Q: Which surface of the PH domain-containing protein from Singulisphaera sp. GP187 does this 64-residue minibinder cover? The two sequences are these.
Target: MAGVDPSGSFPQGGRPLSSLKEFLKKQAQEQSASADEREAARDEWVEAVDRLVTRLTDWLREADSDTVLKIEPTVHRIREPRLGSYEAKGLLITLGAREIGLVPVARYSIGSIVGDAHGETIRHGRLDLTNIEKKYMLYRGKREQEDFWVIVDDRDYAAKPLDQTSFEAAIQSMLE
Starting binder: NDEELEELLDQLRRLLIKLGVKKDDIQTAENRGDDDAAEEDSEEIEEVEESIYEIKQRIAEALQ

Modelled complex:
């Protein structure tokens, strides 16, 4: 009883070892390309988070001429199915006993966040700006290969462009 | 009237944003293995969907 192939033939042409070798080489190439794509996506996202953290830090320091805020970089381990485990930056912002955390959440979203009047999907990453009482979600979009960010208030789900004015308003609201 | 319709459309827009945020919250909870949080978020989604249905009915009435 033929246990391997009842038809008694191999695929078109070639020796069995040569055919298996080519199949295994193709599998190795596909695995390597997938791993490269995952690493590139991860790096692109981590760099986007770094740019945002830097910009928010700069805005805070510009507003805090009397240096009453303590601004500390933080590191967060994130796990998500499409990227695996990785580290990304955040912030811990302190005014006396009051603390605000900026926490990276994920690169990939299921939901469709409508951040402007045209219903553009904002699916390119999320961070949370949060303390005990309040939360804002920062959602990333891409327009013409540039990042843009939207800030969403967890109390009423109002969405605004993230800029210095909307960011400072959120910080002030969280420290009141 | 036009002011009432604008307000209803704004409410619908915010509910659609909330729906998207809560779906992302479920994914985040599941990625962390936090089944209780995922269940709570699922219950909120059901309430949001009911609110969306009600707002759509009010919009339809305002257009008559």
């Amino acid at each position: 009883m033929a246990g391997v192939d009842p038809s008694g033939s191999f695929p078109q042409g070639g020796r069995p070892l040569s055919s298996l070798k080519e199949f295994l080489k193709k599998q190795a190439q596909e695995q390597s390309a997938s791993a490269d794509e995952r690493e590139a996506a991860r790096d692109e996202w981590v760099e986007a988070v770094d740019r945002l953290v830097t910009r928010l830090t700069d805005w805070l320091r510009e507003a805090d001429s009397d240096t009453v805020l303590k601004i500390e970089p933080t590191v967060h381990r994130i796990r998500e199915p499409r990227l695996g485990s990785y580290e990304a930056k955040g912030l811990l912002i302190t005014l006396g006993a009051r603390e605000i955390g900026l926490v990276p959440v994920a690169r990939y979203s299921i939901g469709s966040i409508v951040g402007d009047a045209h219903g553009e999907t904002i699916r390119h990453g999320r961070l949370d700006l949060t303390n005990i009482e309040k939360k804002y979600m920062l959602y990333r979009g891409k327009r013409e290969q540039e990042d843009f960010w939207v800030i969403v208030d967890d109390r009423d789900y109002a969405a605004k462009p993230l800029d210095q004015t909307s960011f400072e308003a959120a910080i002030q609201s969280m420290l009141e | 009237n036009d002011e009432e319709l604008e307000e209803l459309l704004d409410q619908l827009r915010r509910l659609l944003i909330k729906l998207g945020v809560k779906k992302d919250d479920i994914q985040t909870a599941e990625n962390r293995g936090d089944d209780d949080a995922a269940e709570e978020d699922s219950e909120e989604i059901e309430e949001v969907e009911e609110s969306i249905y009600e707002i759509k009915q009010r919009i339809a009435e305002a257009l008559q």

A: It covers a patch built from strands and the loops beside them. The strands supply R79, V105, R126, M137, Y139, Y157 and A158; the loops supply P81, V114, D156 and the stretch from Y108 to S112. The binder meets all of this with its first helix. At one end, binder R14 forms a salt bridge with the target's D156. In the middle, I17, K18 and V21 lie against Y157, and V21 also reaches M137 and Y139. Further along, D24 hydrogen-bonds to Y139 and to the backbone of I110 and G111, D25 pairs with R126, Q27 bonds to the backbone of Y108, T28 meets V105 and N31 meets P81. Structures and binding effects alike are computed here, not measured, and may prove wrong.

Q: What happens to binding of the target when the binder carries D25Y and T28K?

A: Binding probably deteriorates, and by a wide margin. D25 is the partner of the target's R126, and T28 rests on V105. With both replaced, the model finds no reliable placement for the binder. Tyrosine has no negative charge to offer R126, which may be part of the reason, but the two substitutions can't be separated. The starting design remains the parent.

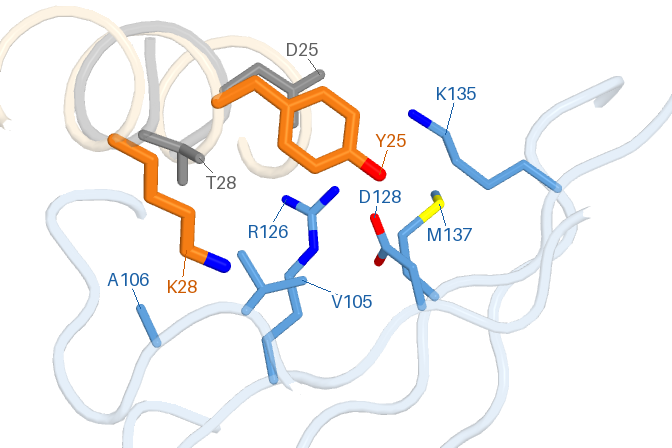
D25Y and T28K laid onto the starting design's pose, with old side chains gray, new ones orange and target residues including V105, R126 and K135 blue. Only one of the repeated predictions is pictured each time, with dashes for its possible hydrogen bonds; the text follows the consensus of the predictions, so the two can differ.

Q: Would it be possible for you to tell me how binding shifts, if at all, with the I17L, G20D, V21I, D24K variant?

A: It shifts sharply downward, by prediction. I17 and V21 are oily contacts on Y157, G20 lightly meets G111 and S112, and D24 holds the 110–111 loop and Y139. None of these contacts can be counted on in the variant, whose position is unresolved. Lysine reverses the charge of D24, a plausible contributor among four changes. The parent stays.

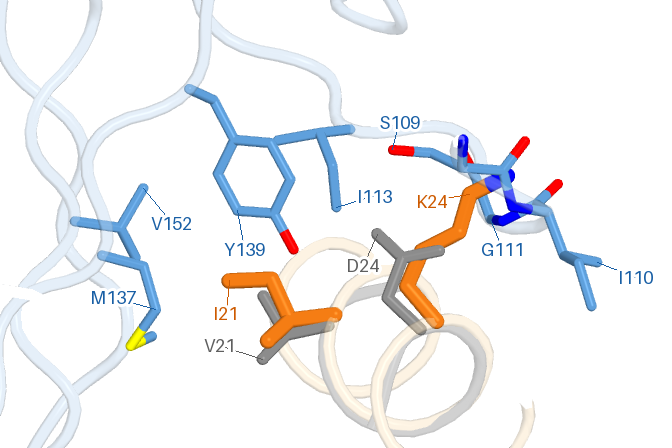
D24K and V21I laid onto the parent's pose, near the target's S109, I110, G111, M137 and Y139.

Q: Tell me whether L16N, K18W, V21L and N31V together leave the binder binding the target better or worse than the parent.

A: Much worse, according to the model. In the parent, K18 lies on the target's Y157, V21 on M137, Y139 and Y157, and N31 on P81, while L16 only grazes S112. The variant has no dependable docked arrangement. The larger side chains at 18 and 21 may crowd the surface, though the contacts don't single out a culprit. Nothing is carried forward.

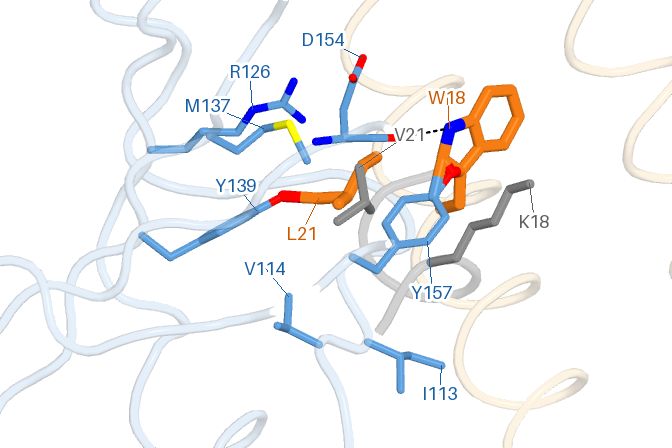
V21L and K18W beside the target's R126, M137, Y139 and Y157.

Q: Does combining R14Y, I17R, K18Q and N31R strengthen how the binder holds onto the target?

A: No, binding is predicted to get far weaker. R14 pairs with D156 and also touches Y157 and A158; I17 meets V114 and Y157. After the change, the model can't place the binder with any certainty. Tyrosine lacks the positive charge that answers D156, which may matter here, alongside three other substitutions. The parent is unchanged.

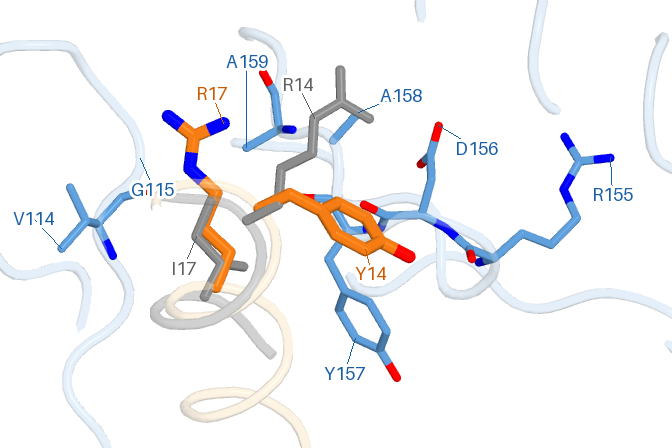
I17R and R14Y laid onto the parent's pose, near the target's V114, D156, Y157 and A158.

Q: Would T28A with E43R leave the binder binding the target any differently from the parent?

A: Yes, more strongly, the model suggests. A28 touches V105 only lightly, where T28 had made a firmer contact, and residue 43, on the second helix, meets no target residue before or after. Elsewhere, the backbone of V21 gains a hydrogen bond to R126, and N31 trades its contact with P81 for a hydrogen bond to the backbone of R79. The smaller alanine may allow this adjustment, but E43R came with it, so the credit is shared. Both substitutions are carried forward in a new parent.

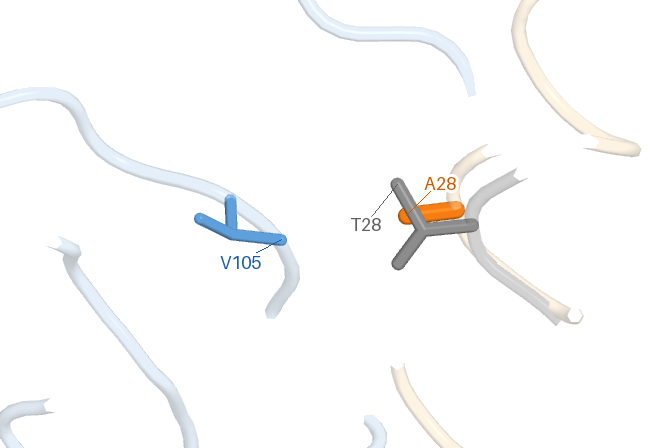
T28A beside the target's V105.

Q: What happens to binding of the target when this new parent carries R13H, L16E, K23E and D24E?

A: Binding probably deteriorates badly. Residues 13 and 16 make no lasting target contact, and K23 only skims I110, a contact that E23 loses. E24 still bonds to Y139, adds a hydrogen bond to S109 and forms a salt bridge with R126, yet it gives up D24's bonds to the backbone of I110 and G111. Glutamate has the same charge but is longer, so it may not suit that loop. The other three changes could also contribute, and the parent stays.

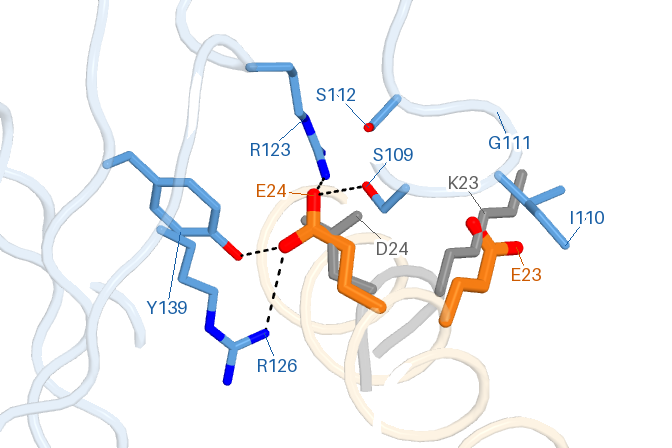
D24E and K23E near the target's S109, I110, G111, R126 and Y139.

Q: Would it be possible for you to tell me how binding shifts, if at all, with the R14E, G20T variant?

A: It shifts strongly downward, by prediction. T20 actually gains contacts with G111, S112 and I113, plus a hydrogen bond to the backbone of S112. E14, however, loses the salt bridge with D156 and most of its contact there. Two negative charges facing each other probably repel. I17's contact with V152 and the hydrogen bonds from V21 and N31 disappear too. The parent is kept.

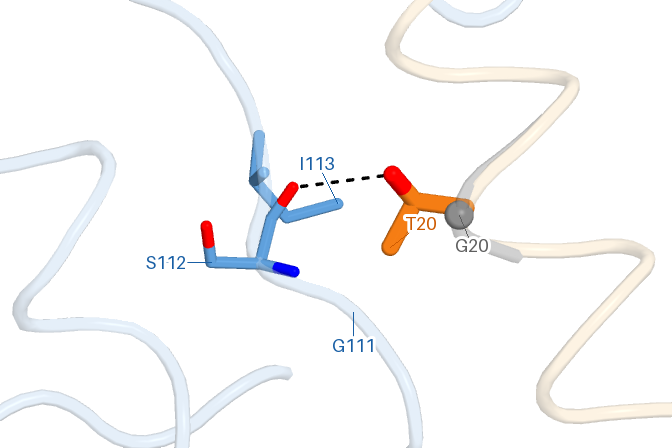
G20T beside the target's G111, S112 and I113.

Q: Tell me whether R14Q with L16Y leaves the binder binding the target better or worse than the parent.

A: Worse, the model expects, though not drastically. Q14 merely brushes D156 and Y157, where R14 had a salt bridge and a hydrogen bond to the backbone of D156. Glutamine is polar but uncharged, so it can't replace the ionic pairing, a likely reason for the drop. Y16 finds no stable target contact, just like L16, though its influence can't be excluded. The parent holds.

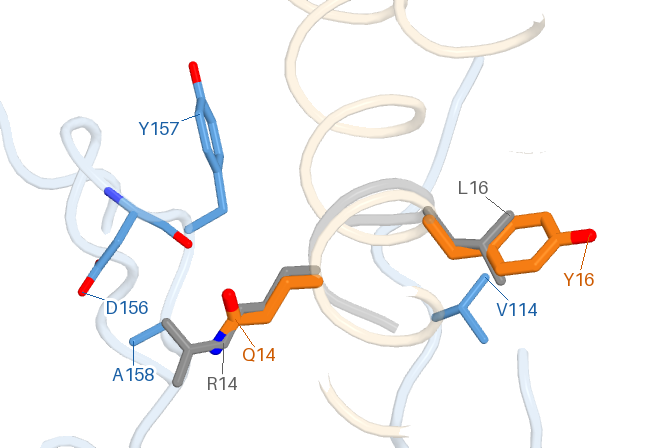
R14Q and L16Y near the target's V114, D156, Y157 and A158.

Q: Does the set I17L, K22G, D24S and D25E strengthen how the binder holds onto the target?

A: No, binding is predicted to get much weaker. I17 sits on V152 and Y157, K22 lightly meets Y157, and D24 and D25 supply the two acids. The variant's docking is too uncertain to read new contacts from. Serine is shorter than aspartate and carries no charge, which may cost D24's hold on the loop, but four changes arrive at once. The parent remains.

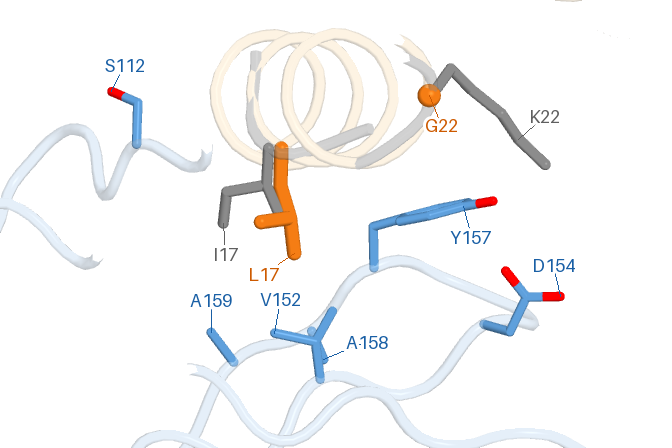
I17L and K22G laid onto the parent's pose, near the target's V152, D154, Y157 and A158.

Q: Would I17L, K23R, A28N and N31S leave the binder binding the target any differently from the parent?

A: Yes, far more weakly, in the model's estimate. L17 keeps V152 and Y157 and adds V114, R23 grazes I110 as K23 did, and N28 has only light contacts around V105. The visible losses are N31's hydrogen bond to the backbone of R79 and the one from V21's backbone to R126. Serine is shorter than asparagine, which may explain the first. Whether these losses account for so large a drop is unclear. No substitution is kept.

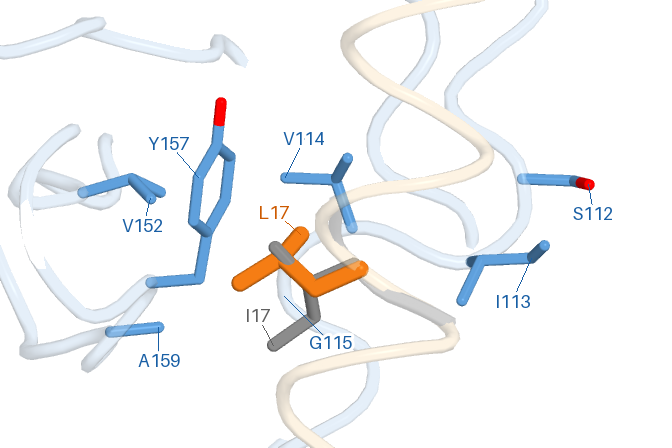
I17L near the target's V114, V152 and Y157.

Q: What happens to binding of the target when the binder carries I17L, G20V, V21M and D24Y?

A: Binding probably deteriorates, though less severely than in the previous variant. The binder shifts on the surface. L17, V20 and M21 now meet I122, and Y24 spreads over many residues, from A106 to S109 and from R123 to R126, with hydrogen bonds to the backbone of R107, R123 and G125. In exchange, R14 loses its salt bridge with D156 and its contacts with Y157 and A158. Broader contact apparently doesn't repay the lost charge pairing. The parent stays in place.

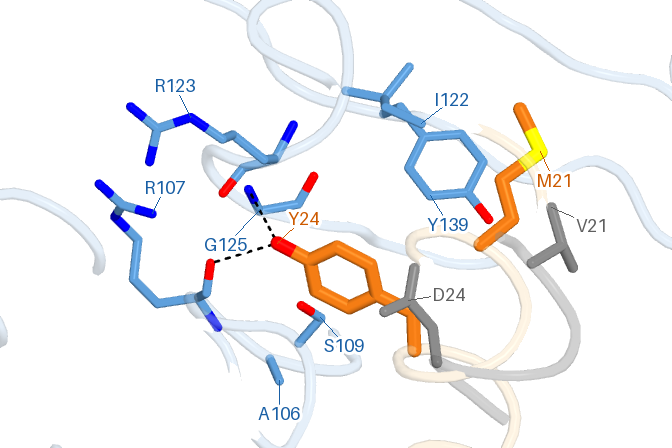
D24Y and V21M near the target's R107, I122, R123, G125 and Y139.

Q: Would it be possible for you to tell me how binding shifts, if at all, with the K22F, D25E variant?

A: It shifts steeply downward, by prediction, and the contacts don't show why. E25 keeps the negative charge and the salt bridge with R126, while F22 touches Y157 as lightly as K22 did. A preserved salt bridge is evidently no guarantee of a good predicted result. The parent is retained.

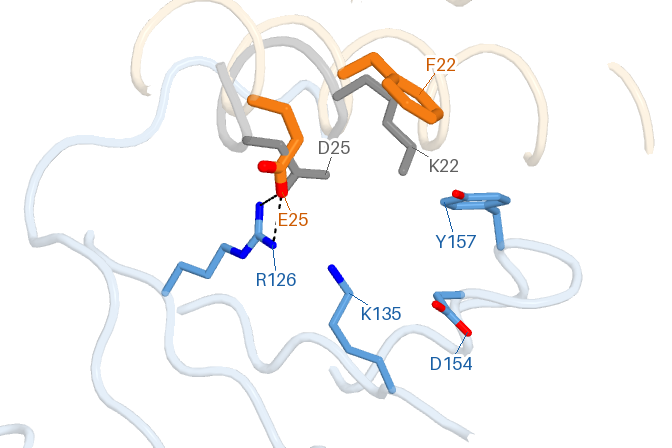
D25E and K22F near the target's R126, K135 and Y157.

Q: Tell me whether I17R, V21H, D24N and D25G together leave the binder binding the target better or worse than the parent.

A: Much worse, the model indicates. These positions hold the middle of the interface: I17 on V152 and Y157, V21 on M137, Y139 and Y157, D24 on the loop and Y139, and D25 on R126. In the variant, the binder's location is no longer trustworthy. Losing both negative charges beside R126 may contribute, but the set can't be untangled. The parent doesn't change.

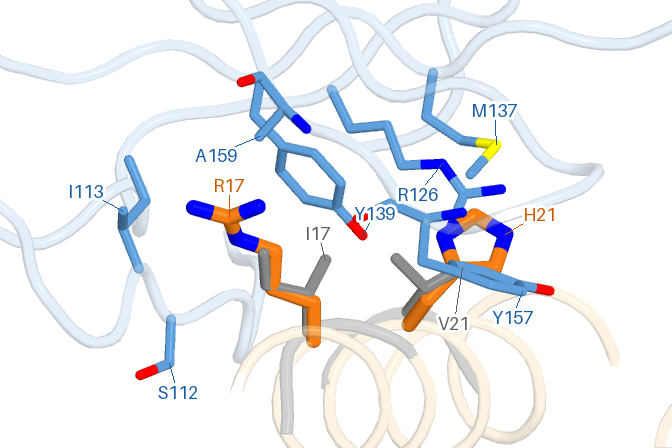
I17R and V21H laid onto the parent's pose, near the target's R126, M137, Y139 and Y157.

Q: Does combining R14K, L16V, I17K and D24H strengthen how the binder holds onto the target?

A: No, binding is predicted to get far weaker, again without a pose to rely on. K14 keeps the positive charge that suits D156, so charge loss at 14 isn't the explanation. I17K puts a charge where an oily side chain met V152 and Y157, a possible cause, and D24H alters the residue that held the loop. The parent stands.

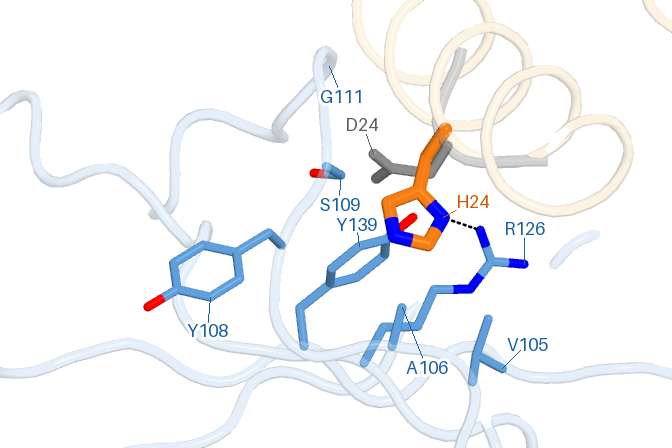
D24H near the target's Y108, S109, G111, R126 and Y139.

Q: Would K18F with V21F leave the binder binding the target any differently from the parent?

A: Yes, much more weakly, according to the prediction. K18 lies on the target's Y157, and V21 touches M137, Y139 and Y157. More aromatic surface beside two tyrosines might sound attractive, yet the model can't settle where this variant sits. Phenylalanine is considerably bulkier than valine and may not fit at 21, though K18F could be equally at fault. The parent is unchanged.

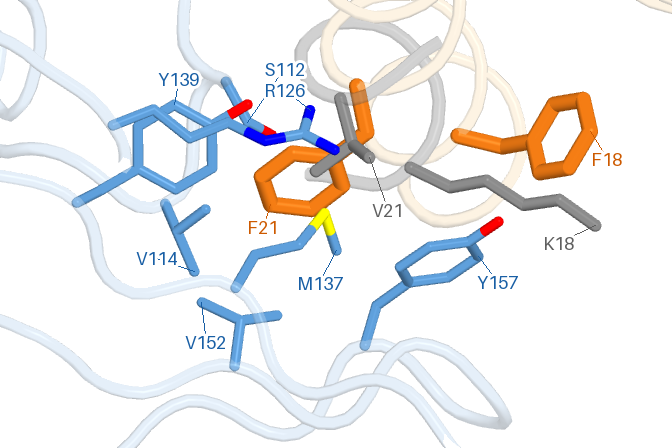
V21F and K18F near the target's R126, M137, Y139 and Y157.

Q: What happens to binding of the target when the binder carries V21A, I26Q, E39A and D41F?

A: Binding probably improves. A21 gives up Y139 and Y157 but keeps M137 and its backbone hydrogen bond to R126. Around it, D24 now also touches R126, D25 bridges K135 as well as R126, and Q27 bonds to the backbone of Y108, while N31 loses its bond to the backbone of R79. Alanine's smaller size may let the acids engage better. Residues 26, 39 and 41 touch no target residue, but their share is unknown. All four substitutions join T28A and E43R in the new parent.

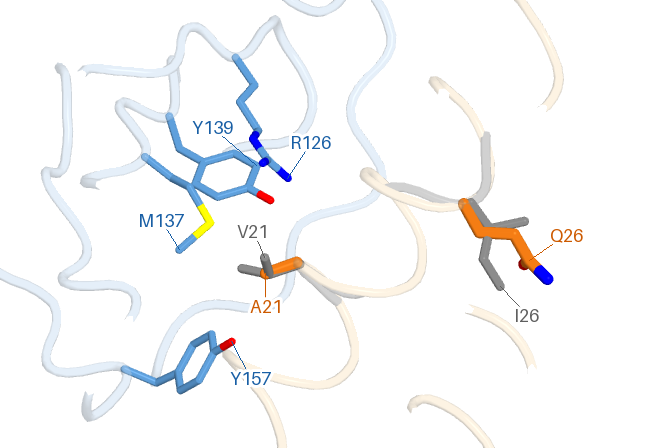
V21A and I26Q near the target's R126, M137, Y139 and Y157.

Q: Would it be possible for you to tell me how binding shifts, if at all, with the A21V, K22L variant of this parent?

A: It shifts downward, by prediction. V21 recovers its contacts with Y139 and Y157, but its backbone hydrogen bond to R126 goes, as do D24's contact with R126 and D25's salt bridge with K135. L22 loses even the light touch on Y157. The larger valine may disturb the charged contacts, although K22L clouds the comparison. Alanine stays at 21.

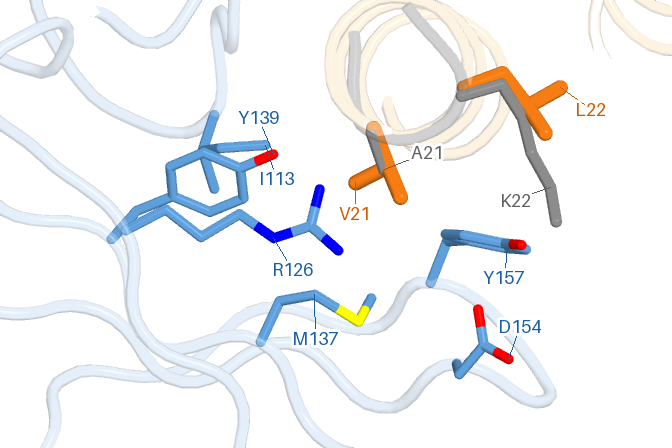
A21V and K22L near the target's R126, M137, Y139 and Y157.

Q: Tell me whether R14M, I17Y, K23E and D25E together leave the binder binding the target better or worse than the parent.

A: Much worse, the model expects. The parent has R14 on D156, I17 on V114, V152 and Y157, K23 on I110, and D25 between R126 and K135. No convincing placement survives the four changes. Methionine has no charge for D156, one likely weakness among several. The parent remains.

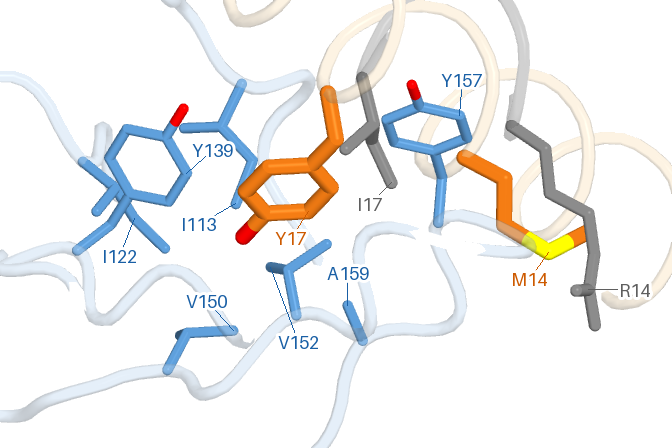
I17Y and R14M near the target's I122, V152, Y157 and A159.

Q: Does pairing I17M with D24L strengthen how the binder holds onto the target?

A: No, binding is predicted to get weaker. M17 keeps V152 and Y157 and swaps V114 for I122. L24 touches V105, S109 and R126 but loses the hydrogen bonds to Y139 and to the backbone of I110 and G111. Q27 and N31 gain backbone hydrogen bonds, to I110 and R79, while R14 loses its own to D156. Leucine's side chain can't hydrogen-bond, which probably hurts, though I17M may add to it. The parent is kept.

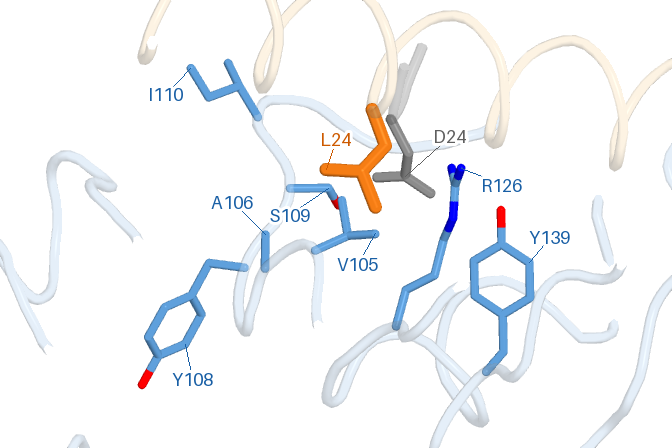
D24L near the target's V105, S109, I110, R126 and Y139.

Q: Which design stands best overall, then?

A: The one carrying V21A, I26Q, T28A, E39A, D41F and E43R, which is predicted to bind better than the starting design.
Best binder: NDEELEELLDQLRRLLIKLGAKKDDQQAAENRGDDDAAAEFSREIEEVEESIYEIKQRIAEALQ

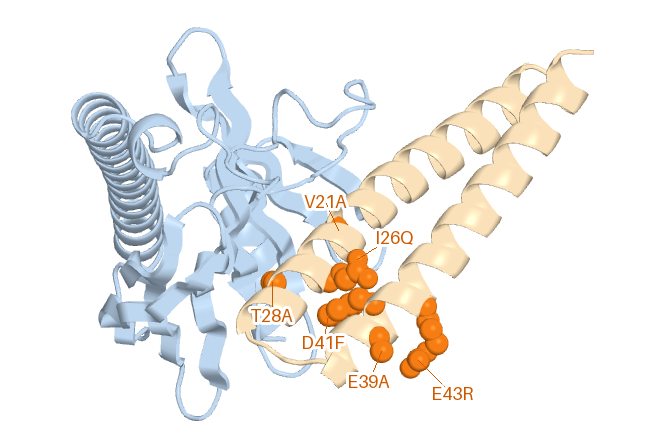
The whole complex, target pale blue and binder pale orange, with side chains that differ from the start as orange spheres.

Q: What does this target want from a binder?

A: The predictions favor a helix that sets charged and polar groups around a small oily center. Arginine suits position 14, facing D156: glutamate, glutamine, methionine, tyrosine and even lysine all appear in weaker variants. Aspartate suits 24, where it serves the 110–111 loop and Y139; none of seven replacements does better, including glutamate. Aspartate also suits 25, near R126 and K135, and glutamate there fares poorly even with a salt bridge intact.

Between them, isoleucine at 17 is favored against V114, V152 and Y157, and lysine at 18 on Y157. Position 21 favors something small: alanine is in the best design, while larger residues all sit in weaker ones. Alanine also looks suitable at 28, by V105, and asparagine at 31, by P81.

What to avoid, then, is bulk at 21, lost or reversed charge at 14, 24 and 25, and trading those polar contacts for broader oily ones. Nearly every lesson comes from combined substitutions, so each is a leaning rather than a proof. That applies especially to the changes at 26, 39, 41 and 43, which accompany the gains without touching the target.